Designing a minibinder against a bacterial cyclopropane-fatty-acyl-phospholipid synthase

This site on bacterial cyclopropane-fatty-acyl-phospholipid synthase poses two chemical problems at once. Its strands present backbone groups that need hydrogen-bond partners, while the surrounding helices and loops present many aromatic and aliphatic side chains, with a few charges among them. A binder of 67 residues has to accommodate both.

The target sequence is: MFEHVGAKNYLTYLQKVHHCLKDDGMFLLHTIGSNITNLSVDPWVAKYIFPHGSLPSIMQIGAATEKLFIMEDWHNFGADYSKTLMAWHNNFNHNWNELKAQYDSRFYRMWNYYLLSCASTFRTRQTQLWQIVFSKNGIKKGYQAPRL

The starting design is: SSFFMMLVAVYDPESGKLIVFSPNGEFVARYSRKSGSLEIDSSLPEEQKEMLRLQVRLYLPRLIRSS

Structure prediction before any mutation:
């Protein structure tokens, strides 16, 4: 029997946001996402990258925001994020001599593995990075997304 | 501690403040446009703070360009 803990948590969370947001308010949802509801991933990824449940899907976000918000903009950074993670990986290794007073070698290896594994999942388009702008009641003249 | 998979960023143009919450609704960070300061929950691990500093740069352009 499969439990829908992630989807229930999304609805509860977004109802709280709706209650607290001003009538002309907006918020940005920043999340890793999937094109497949309940995406099956290897156990290491599930344990260390998604420890609080399954990756939200387009369908789950849609269901959780239904009748609560107007979606103003949905931006997918997935491919670009792989480049960002690789840059972060390089910067982390460049600065490691300054950081190793705070972190041991086991953390160093685990963090590098995490960054490279995440970059790979975004590069292969297995996962996405979404920034979604919602408004409570809509923007009178429409939302103007920042241009590239 | 867990990495942030989902974050909500709310911007108040009158105060010039951006407030970032975890999926549980807990405060994570505050940015003040007027002072330029970024305040991150001091109890967070340093690697999560570094990741969050990067992510705030992605949030601000989405929210603050509405006049």
């Amino acid at each position: 029997m499969f439990e829908h803990v992630g989807a229930k948590n999304y609805l509860t969370y977004l109802q709280k946001v709706h209650h607290c947001l001003k009538d002309d308010g907006m918020f940005l949802l920043h999340t890793i996402g999937s094109n497949i509801t309940n995406l099956s991933v290897d156990p290491w990824v599930a344990k260390y990258i998604f420890p609080h449940g399954s990756l939200p899907s387009i369908m789950q976000i849609g269901a959780a925001t239904e009748k609560l918000f107007i979606m103003e903009d949905w931006h997918n950074f997935g491919a670009d994020y792989s480049k960002t993670l690789m840059a972060w990986h390089n910067n982390f290794n460049h600065n490691w001599n300054e950081l190793k007073a705070q972190y041991d070698s086991r953390f160093y290896r685990m963090w590098n593995y995490y960054l490279l594994s995440c970059a790979s999942t975004f590069r292969t388009r297995q996962t996405q990075l979404w920034q979604i702008v919602f408004s409570k009641n809509g923007i009178k003249k429409g939302y103007q997304a920042p241009r590239l | 501690s867990s990495f942030f998979m989902m974050l909500v960023a709310v911007y108040d143009p009158e105060s010039g403040k951006l407030i970032v919450f975890s999926p549980n609704g807990e405060f994570v960070a505050r940015y003040s446009r007027k002072s330029g300061s970024l305040e991150i929950d001091s109890s967070l691990p340093e690697e999560q703070k570094e990741m969050l500093r990067l992510q705030v740069r992605l949030y601000l352009p989405r929210l603050i360009r509405s006049s």

All structures here are computed, and every effect on binding is a judgment from the modelled interface, with nothing measured. At the start, the binder's first strand pairs with the target's backbone from L28 to I32, and its helix reaches from target F107 and W111 across H30 to P146. Each round alters the working design, the best so far, and is compared with it.

Round 1 tests F3M/M5L, and the variant is predicted to bind about as strongly as the working design. Both changes lie in the loop before the binder's first strand. M3 rests on target Y114 as F3 does. L5 keeps the backbone hydrogen bonds to target T31 and I32 and the contact with F50, trading L55 for I32 and I49. The pose shifts, bringing binder S66 onto target Y143 and taking binder P61 off P146. One set of nonpolar contacts seems to stand in for another, and neither change is kept.

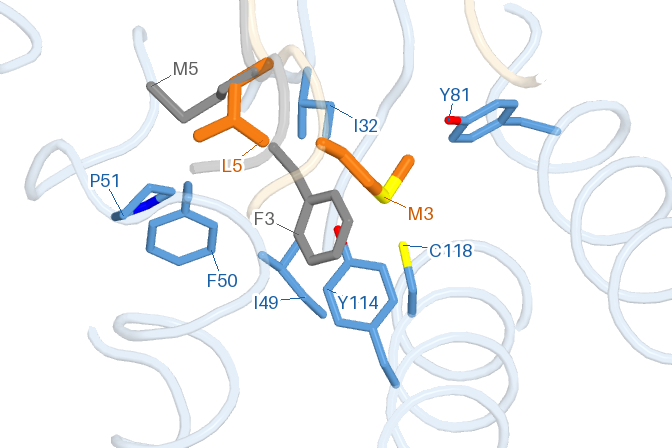
M5L and F3M near target I32, I49, F50 and Y114, with old side chains in gray, new ones in orange and target residues in blue. Here and below, any dashes link polar atoms that lie close in one sampled model; the text counts only contacts that most of the models share.

In round 2, the A9L/R62L form is predicted to perform worse than the working design. Binder A9 pairs its backbone with target L28. R62, on the helix, lies against target L28, H75, F77 and P146 and hydrogen-bonds to H75, Q131 and Y143. The variant has no reliable placement on the target. Leucine cannot replace arginine's side-chain hydrogen bonds and may also crowd position 9, so either change could be responsible.

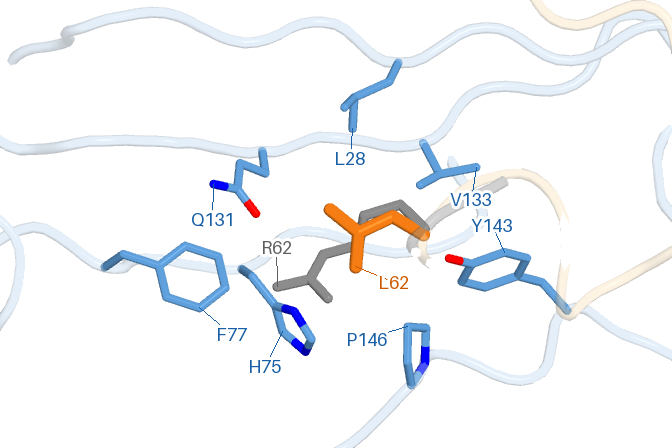
R62L with target L28, H75, F77, Q131, Y143 and P146.

Round 3 brings S22E/P23N, and the predicted result is weaker binding. Binder S22, on the second strand, hydrogen-bonds through its backbone to target Y13, whereas E22 finds no lasting partner. The neighboring loop position goes from grazing target Y13 to grazing H52. Binder M6 also loses target P56, and R62 loses its bond to H75, which suggests a disturbance spreading beyond this turn.

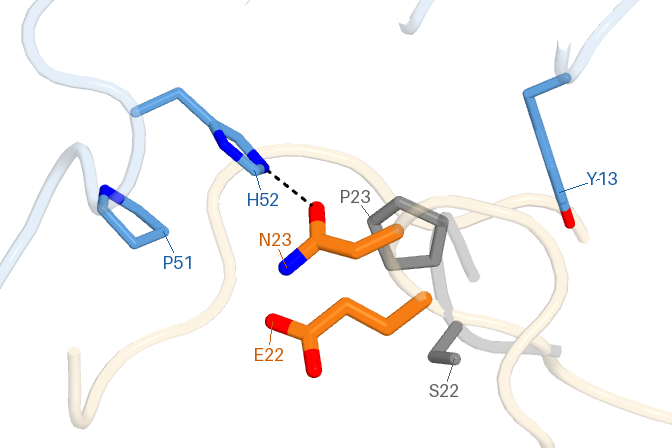
P23N and S22E with target Y13, P51 and H52.

For Y11E/E14Q in round 4, modelled binding is about level with the working design. Binder Y11, on the first strand, and E14, in the following loop, only brush target M26 and K22 respectively, and their replacements make no consistent contact. In a shifted pose, binder Y59 and R62 leave target L28 and P61 leaves P146, while Y59 picks up Y81 and L129. The old side chains apparently contribute little here, and the working design stands.

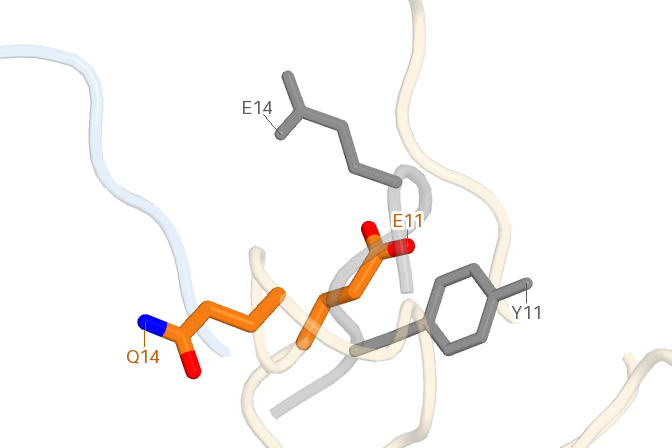
E14Q and Y11E, with the old binder laid onto the new pose and no target residue close enough to draw.

Round 5 introduces V10M/Y59F, which is predicted to perform far better against the target. On the binder's strand, V10 only skims target L21, M26 and F27, but the longer, flexible M10 settles among V17, C20, L21 and F27. On the helix, F59 keeps tyrosine's contacts with target L28 and H30 and adds Q131. The strand pairing also extends, joining binder Y11 to target M26, and binder P13 meets target D24, although D12 now sits near that like charge. Filling a nonpolar pocket and shedding a hydroxyl that may be costly to bury could both help. Both changes enter the working design.

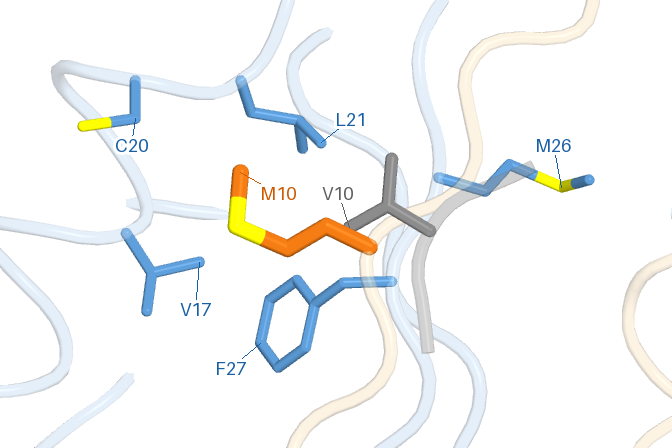
V10M with target V17, C20, L21, M26 and F27.

Round 6 tries E47L/F59Q, and predicted binding falls sharply. Before the changes, binder E47 lies against target F107 near the start of the binder's helix, and F59 covers target L28, H30 and Q131. Afterwards the model cannot place the binder with confidence. Glutamine puts a polar amide where a flat nonpolar ring sat, a plausible cost, though the loss of glutamate may matter too.

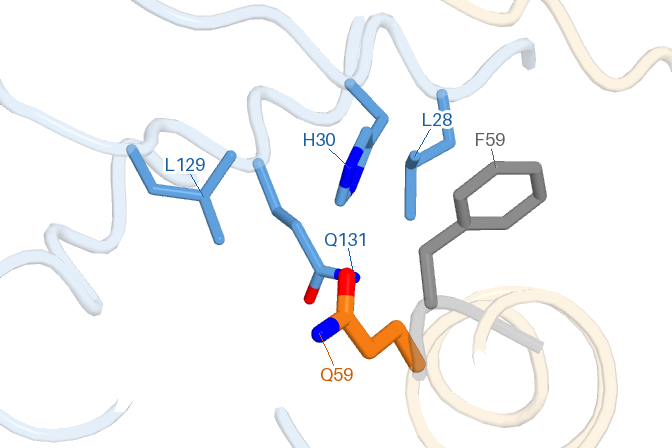
F59Q with target L28, H30, L129 and Q131.

The A9S/F59L variant of round 7 is expected to bind far less strongly than the working design. No dependable pose emerges to show what becomes of binder A9's pairing with target L28 or of F59's contacts. Leucine is nonpolar but lacks the ring's broad face, and serine adds a hydroxyl to the paired strand. Either could unsettle the region around target L28.

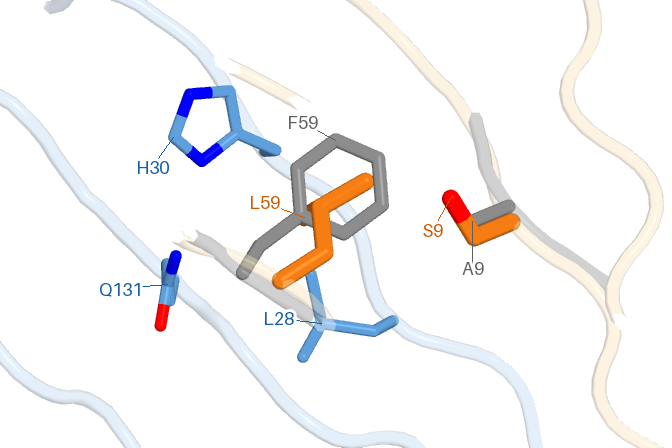
F59L and A9S with target L28, H30 and Q131.

In round 8, the F59A/L63Q form performs far worse in the prediction. Binder F59 and L63 sit a helical turn apart and share target L28, with L63 also covering M26. The variant's position on the target is again uncertain. Removing the ring and making its neighbor polar probably strips much of the nonpolar cover from this target strand.

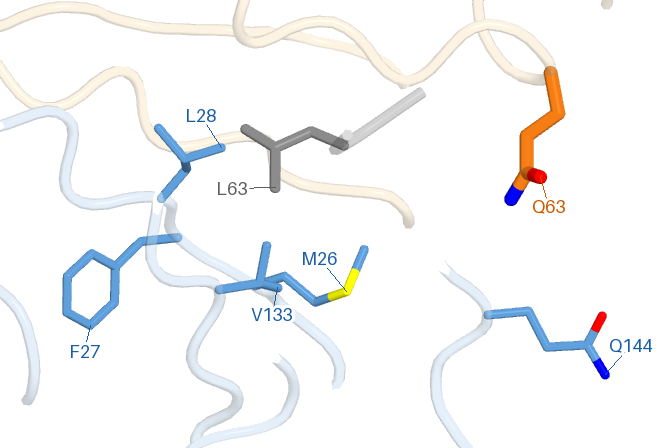
L63Q with target M26, F27 and L28, the variant laid onto the earlier design's pose.

Round 9 makes P23A/L54F, and the predicted result is better binding. In the binder's loop, A23 grazes target Y13 as proline does, and now V5 as well. On the helix, L54 touches target W88, while the larger F54 spans T84 and W88. Binder R65 gains a hydrogen bond to target Q144, though M51 loses W111 and L58 loses Y81. A ring beside the tryptophan is the more visible explanation, but it is not tested alone. Both changes are carried forward.

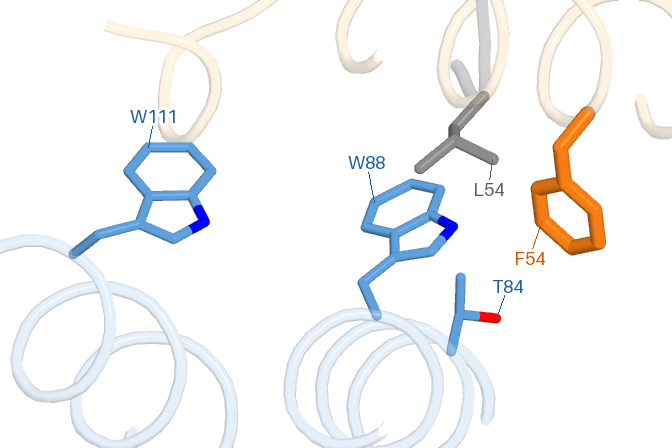
L54F with target T84, W88 and W111.

With A9G/L58F in round 10, computed binding is far weaker than for the working design. Binder G9 retains the backbone pairing with target L28. On the helix, L58 fits against target F77 and Q131, whereas F58 makes only glancing contact with these and with H30 and Y81. Binder F59 loses target Q131, and R65 loses its bond to Q144. The ring may fit this space poorly, and glycine may loosen the strand.

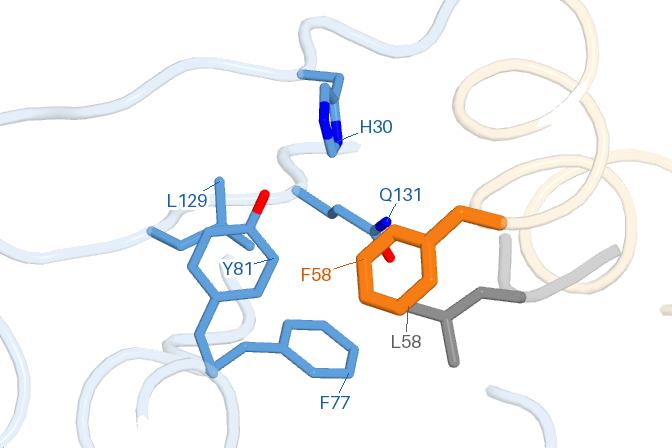
L58F with target H30, F77, Y81 and Q131.

Round 11 tests F3Y/Y11W, a form predicted to outperform the working design. Binder Y3 keeps phenylalanine's packing and backbone hydrogen bond with target Y114 and also reaches I49 and W111. W11 preserves the strand pairing with target M26 and lays its larger ring against that residue. Binder M5 regains its bond to target T31, E46 bonds to Y103 and E47 meets F92, while R65 releases Q144. Broader aromatic contact at both ends of the strand plausibly explains the gain, and both changes are kept.

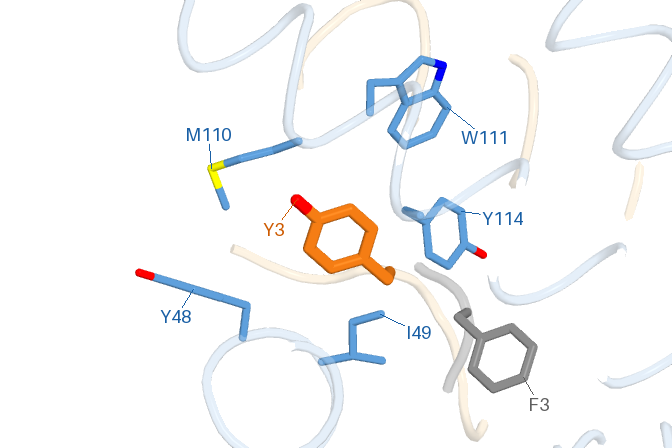
F3Y with target Y48, I49, W111 and Y114, the old binder laid onto the new pose.

Round 12 brings L7M/F21L, and predicted binding stays about the same. Binder M7 pairs with and rests on target H30 just as leucine does, and position 21 on the second strand still only brushes target Y13. Binder M10 loses target C20. These nonpolar substitutions appear tolerated, but the working design is unchanged.

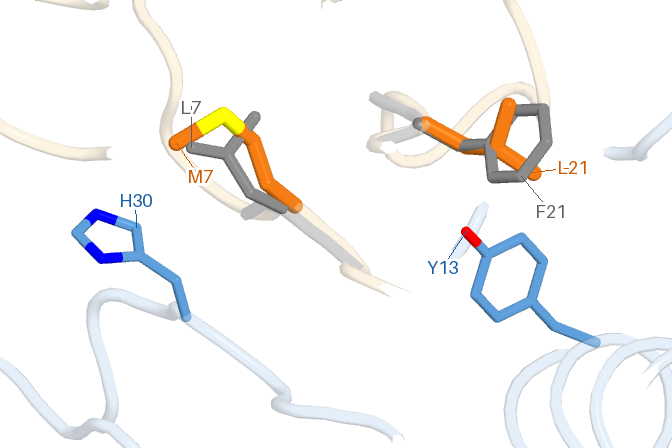
L7M and F21L with target Y13 and H30.

The A9S/L58D variant of round 13 is predicted to bind much less strongly. In the working design, binder A9 pairs with target L28 and L58 leans on target F77, but the variant yields no trustworthy pose. Burying aspartate's charge beside a phenyl ring is likely to be expensive. A9S also appears in round 7, again with another change, so its own cost remains unknown.

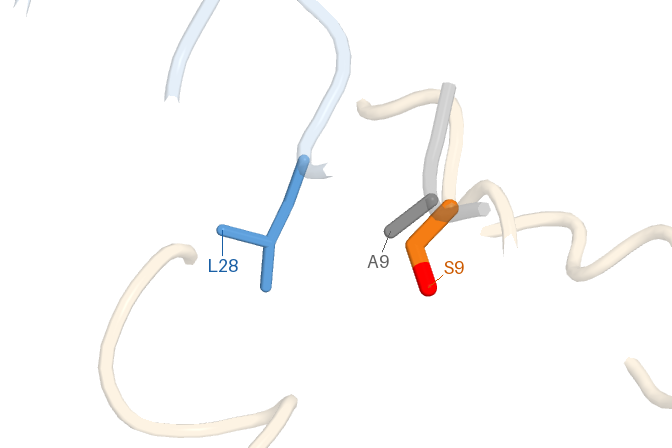
A9S beside target L28.

In round 14, W11M/S22W is modelled as performing far worse than the working design. Binder M11 loses the backbone pairing with target M26 and scarcely reaches it. W22 gives up serine's backbone hydrogen bond to target Y13 for a faint touch. Binder M5 also loses its bond to target T31 and its contact with F50. The strand seems to loosen at both ends, and, as in round 3, a larger residue at 22 accompanies loss of the Y13 bond.

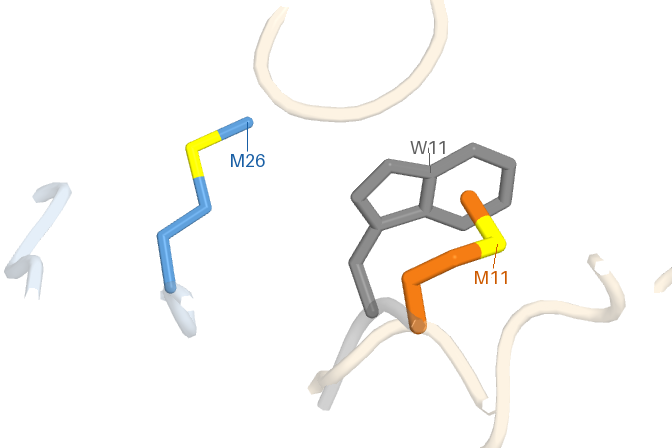
W11M beside target M26.

Round 15 tries D12L/E47Q, and the predicted result is much weaker binding. Binder D12, at the end of the first strand, forms a salt bridge with target K22 while sitting near D24, and L12 keeps no regular contact. E47 lies among target F92, Y103, F107 and W111, whereas Q47 retains only W111 and a hydrogen bond to Y103. Binder E14 takes over the salt bridge and R62 gains target F77, but M10 slips from V17 and C20, and W11 no longer packs against M26. The lost packing probably outweighs any relief of repulsion from target D24.

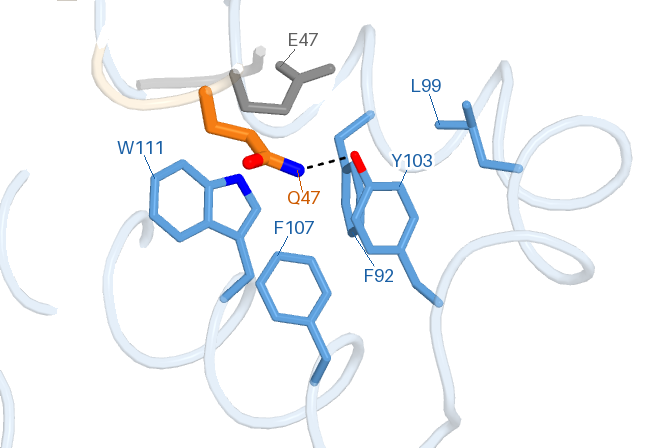
E47Q with target F92, L99, Y103, F107 and W111.

For M5Y/L7Y in round 16, binding is predicted to be weaker than for the working design. Both positions keep their backbone bonds. Binder Y5 stays on target F50, exchanges I32 and I49 for L55 and P56, and hydrogen-bonds to the backbone of S54. Y7 still rests on target H30. On the binder's helix, however, Q48 loses target W111, M51 loses Y114 and F54 loses Y81. The added bulk may be pushing the helix away.

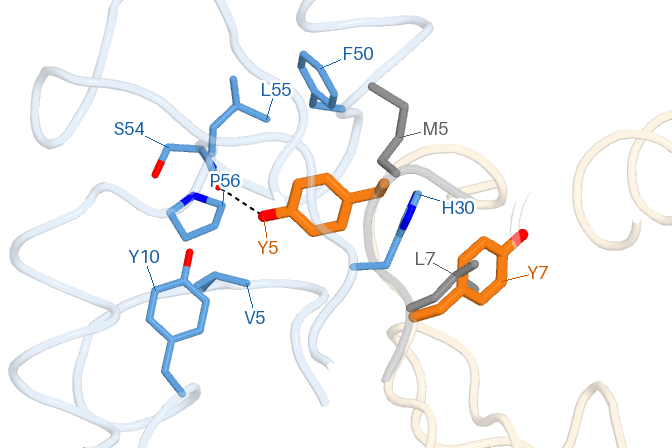
M5Y and L7Y with target H30, F50, S54, L55 and P56.

In round 17, the M5Y/N24M form is predicted to perform on a par with the working design. Binder Y5 keeps its backbone bonds and target I32 and F50, trading I49 for L55. Loop position 24 goes from skimming target M1 and F2 to resting on H52, and binder F54 again loses target Y81. This points to L7Y as the likelier burden in round 16, unless M24 is offsetting a cost from Y5. Neither change is adopted.

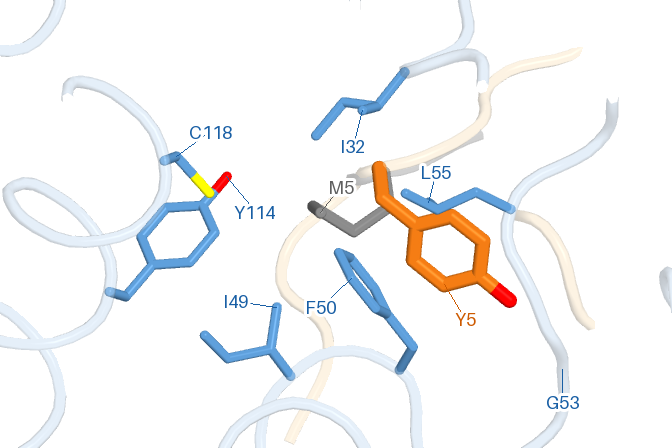
M5Y with target I32, I49, F50 and L55.

Round 18 introduces P45V/F59V, and predicted binding declines. Just before the binder's helix, V45 contacts target Y103 and F107, where proline only grazes Y103. V59, however, keeps only target L28 and loses H30 and Q131. Binder M5 loses target I32 and W11 loses its packing on M26, though E14 gains a salt bridge with K22. Valine seems too short to do the ring's work, in keeping with the other non-aromatic replacements at 59.

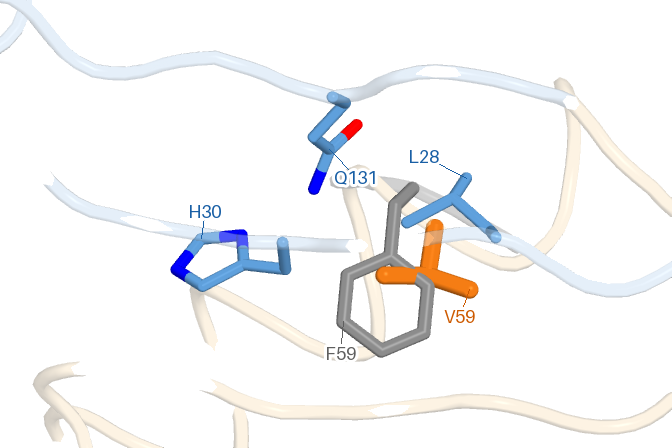
F59V with target L28, H30 and Q131.

The best design overall is the one from round 11. It carries F3Y/V10M/Y11W/P23A/L54F/Y59F and is predicted to bind far better than the start, with a confidently modelled interface.

Its sequence is: SSYFMMLVAMWDPESGKLIVFSANGEFVARYSRKSGSLEIDSSLPEEQKEMLRFQVRLFLPRLIRSS

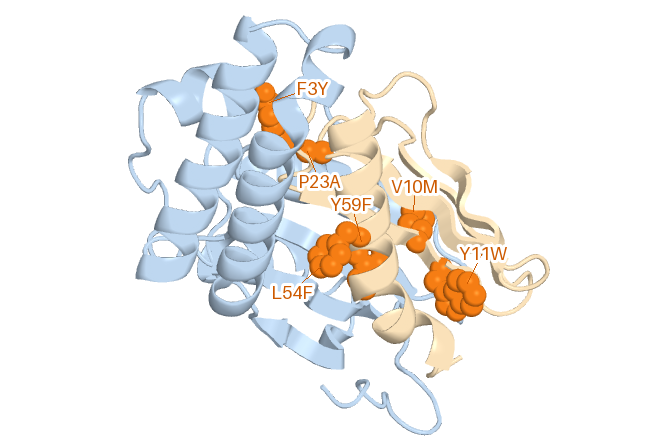
The whole final complex, with the target in pale blue, the binder in pale orange and side chains that differ from the start as orange spheres.

The predictions favor a binder that pairs its backbone with the target from M26 to I32 and packs nonpolar side chains around that pairing. Since changes come in pairs, each single preference is an inference. Along the binder's first strand and the loop before it, the favored residues are tyrosine at 3 against target I49, W111 and Y114, methionine at 10 among V17, C20 and L21, and tryptophan at 11 over M26. Position 5 appears to accept methionine, leucine or tyrosine, and position 7 leucine or methionine.

On the binder's helix, the predictions favor phenylalanine at 54 against target Y81, T84 and W88, and at 59 over L28, H30 and Q131. Leucine suits 58 beside target F77 and 63 beside M26 and L28. The charged residues to keep are binder D12 for target K22, E47 among the aromatics around F107, and R62, which bonds to H75, Q131 and Y143 and forms a salt bridge with D73.

The changes to avoid are those that recur or stand out among the weaker predicted binders: replacing binder A9, enlarging S22, putting a ring at 7 or 58, placing a polar side chain at 58 or 63, and using a non-aromatic residue at 59.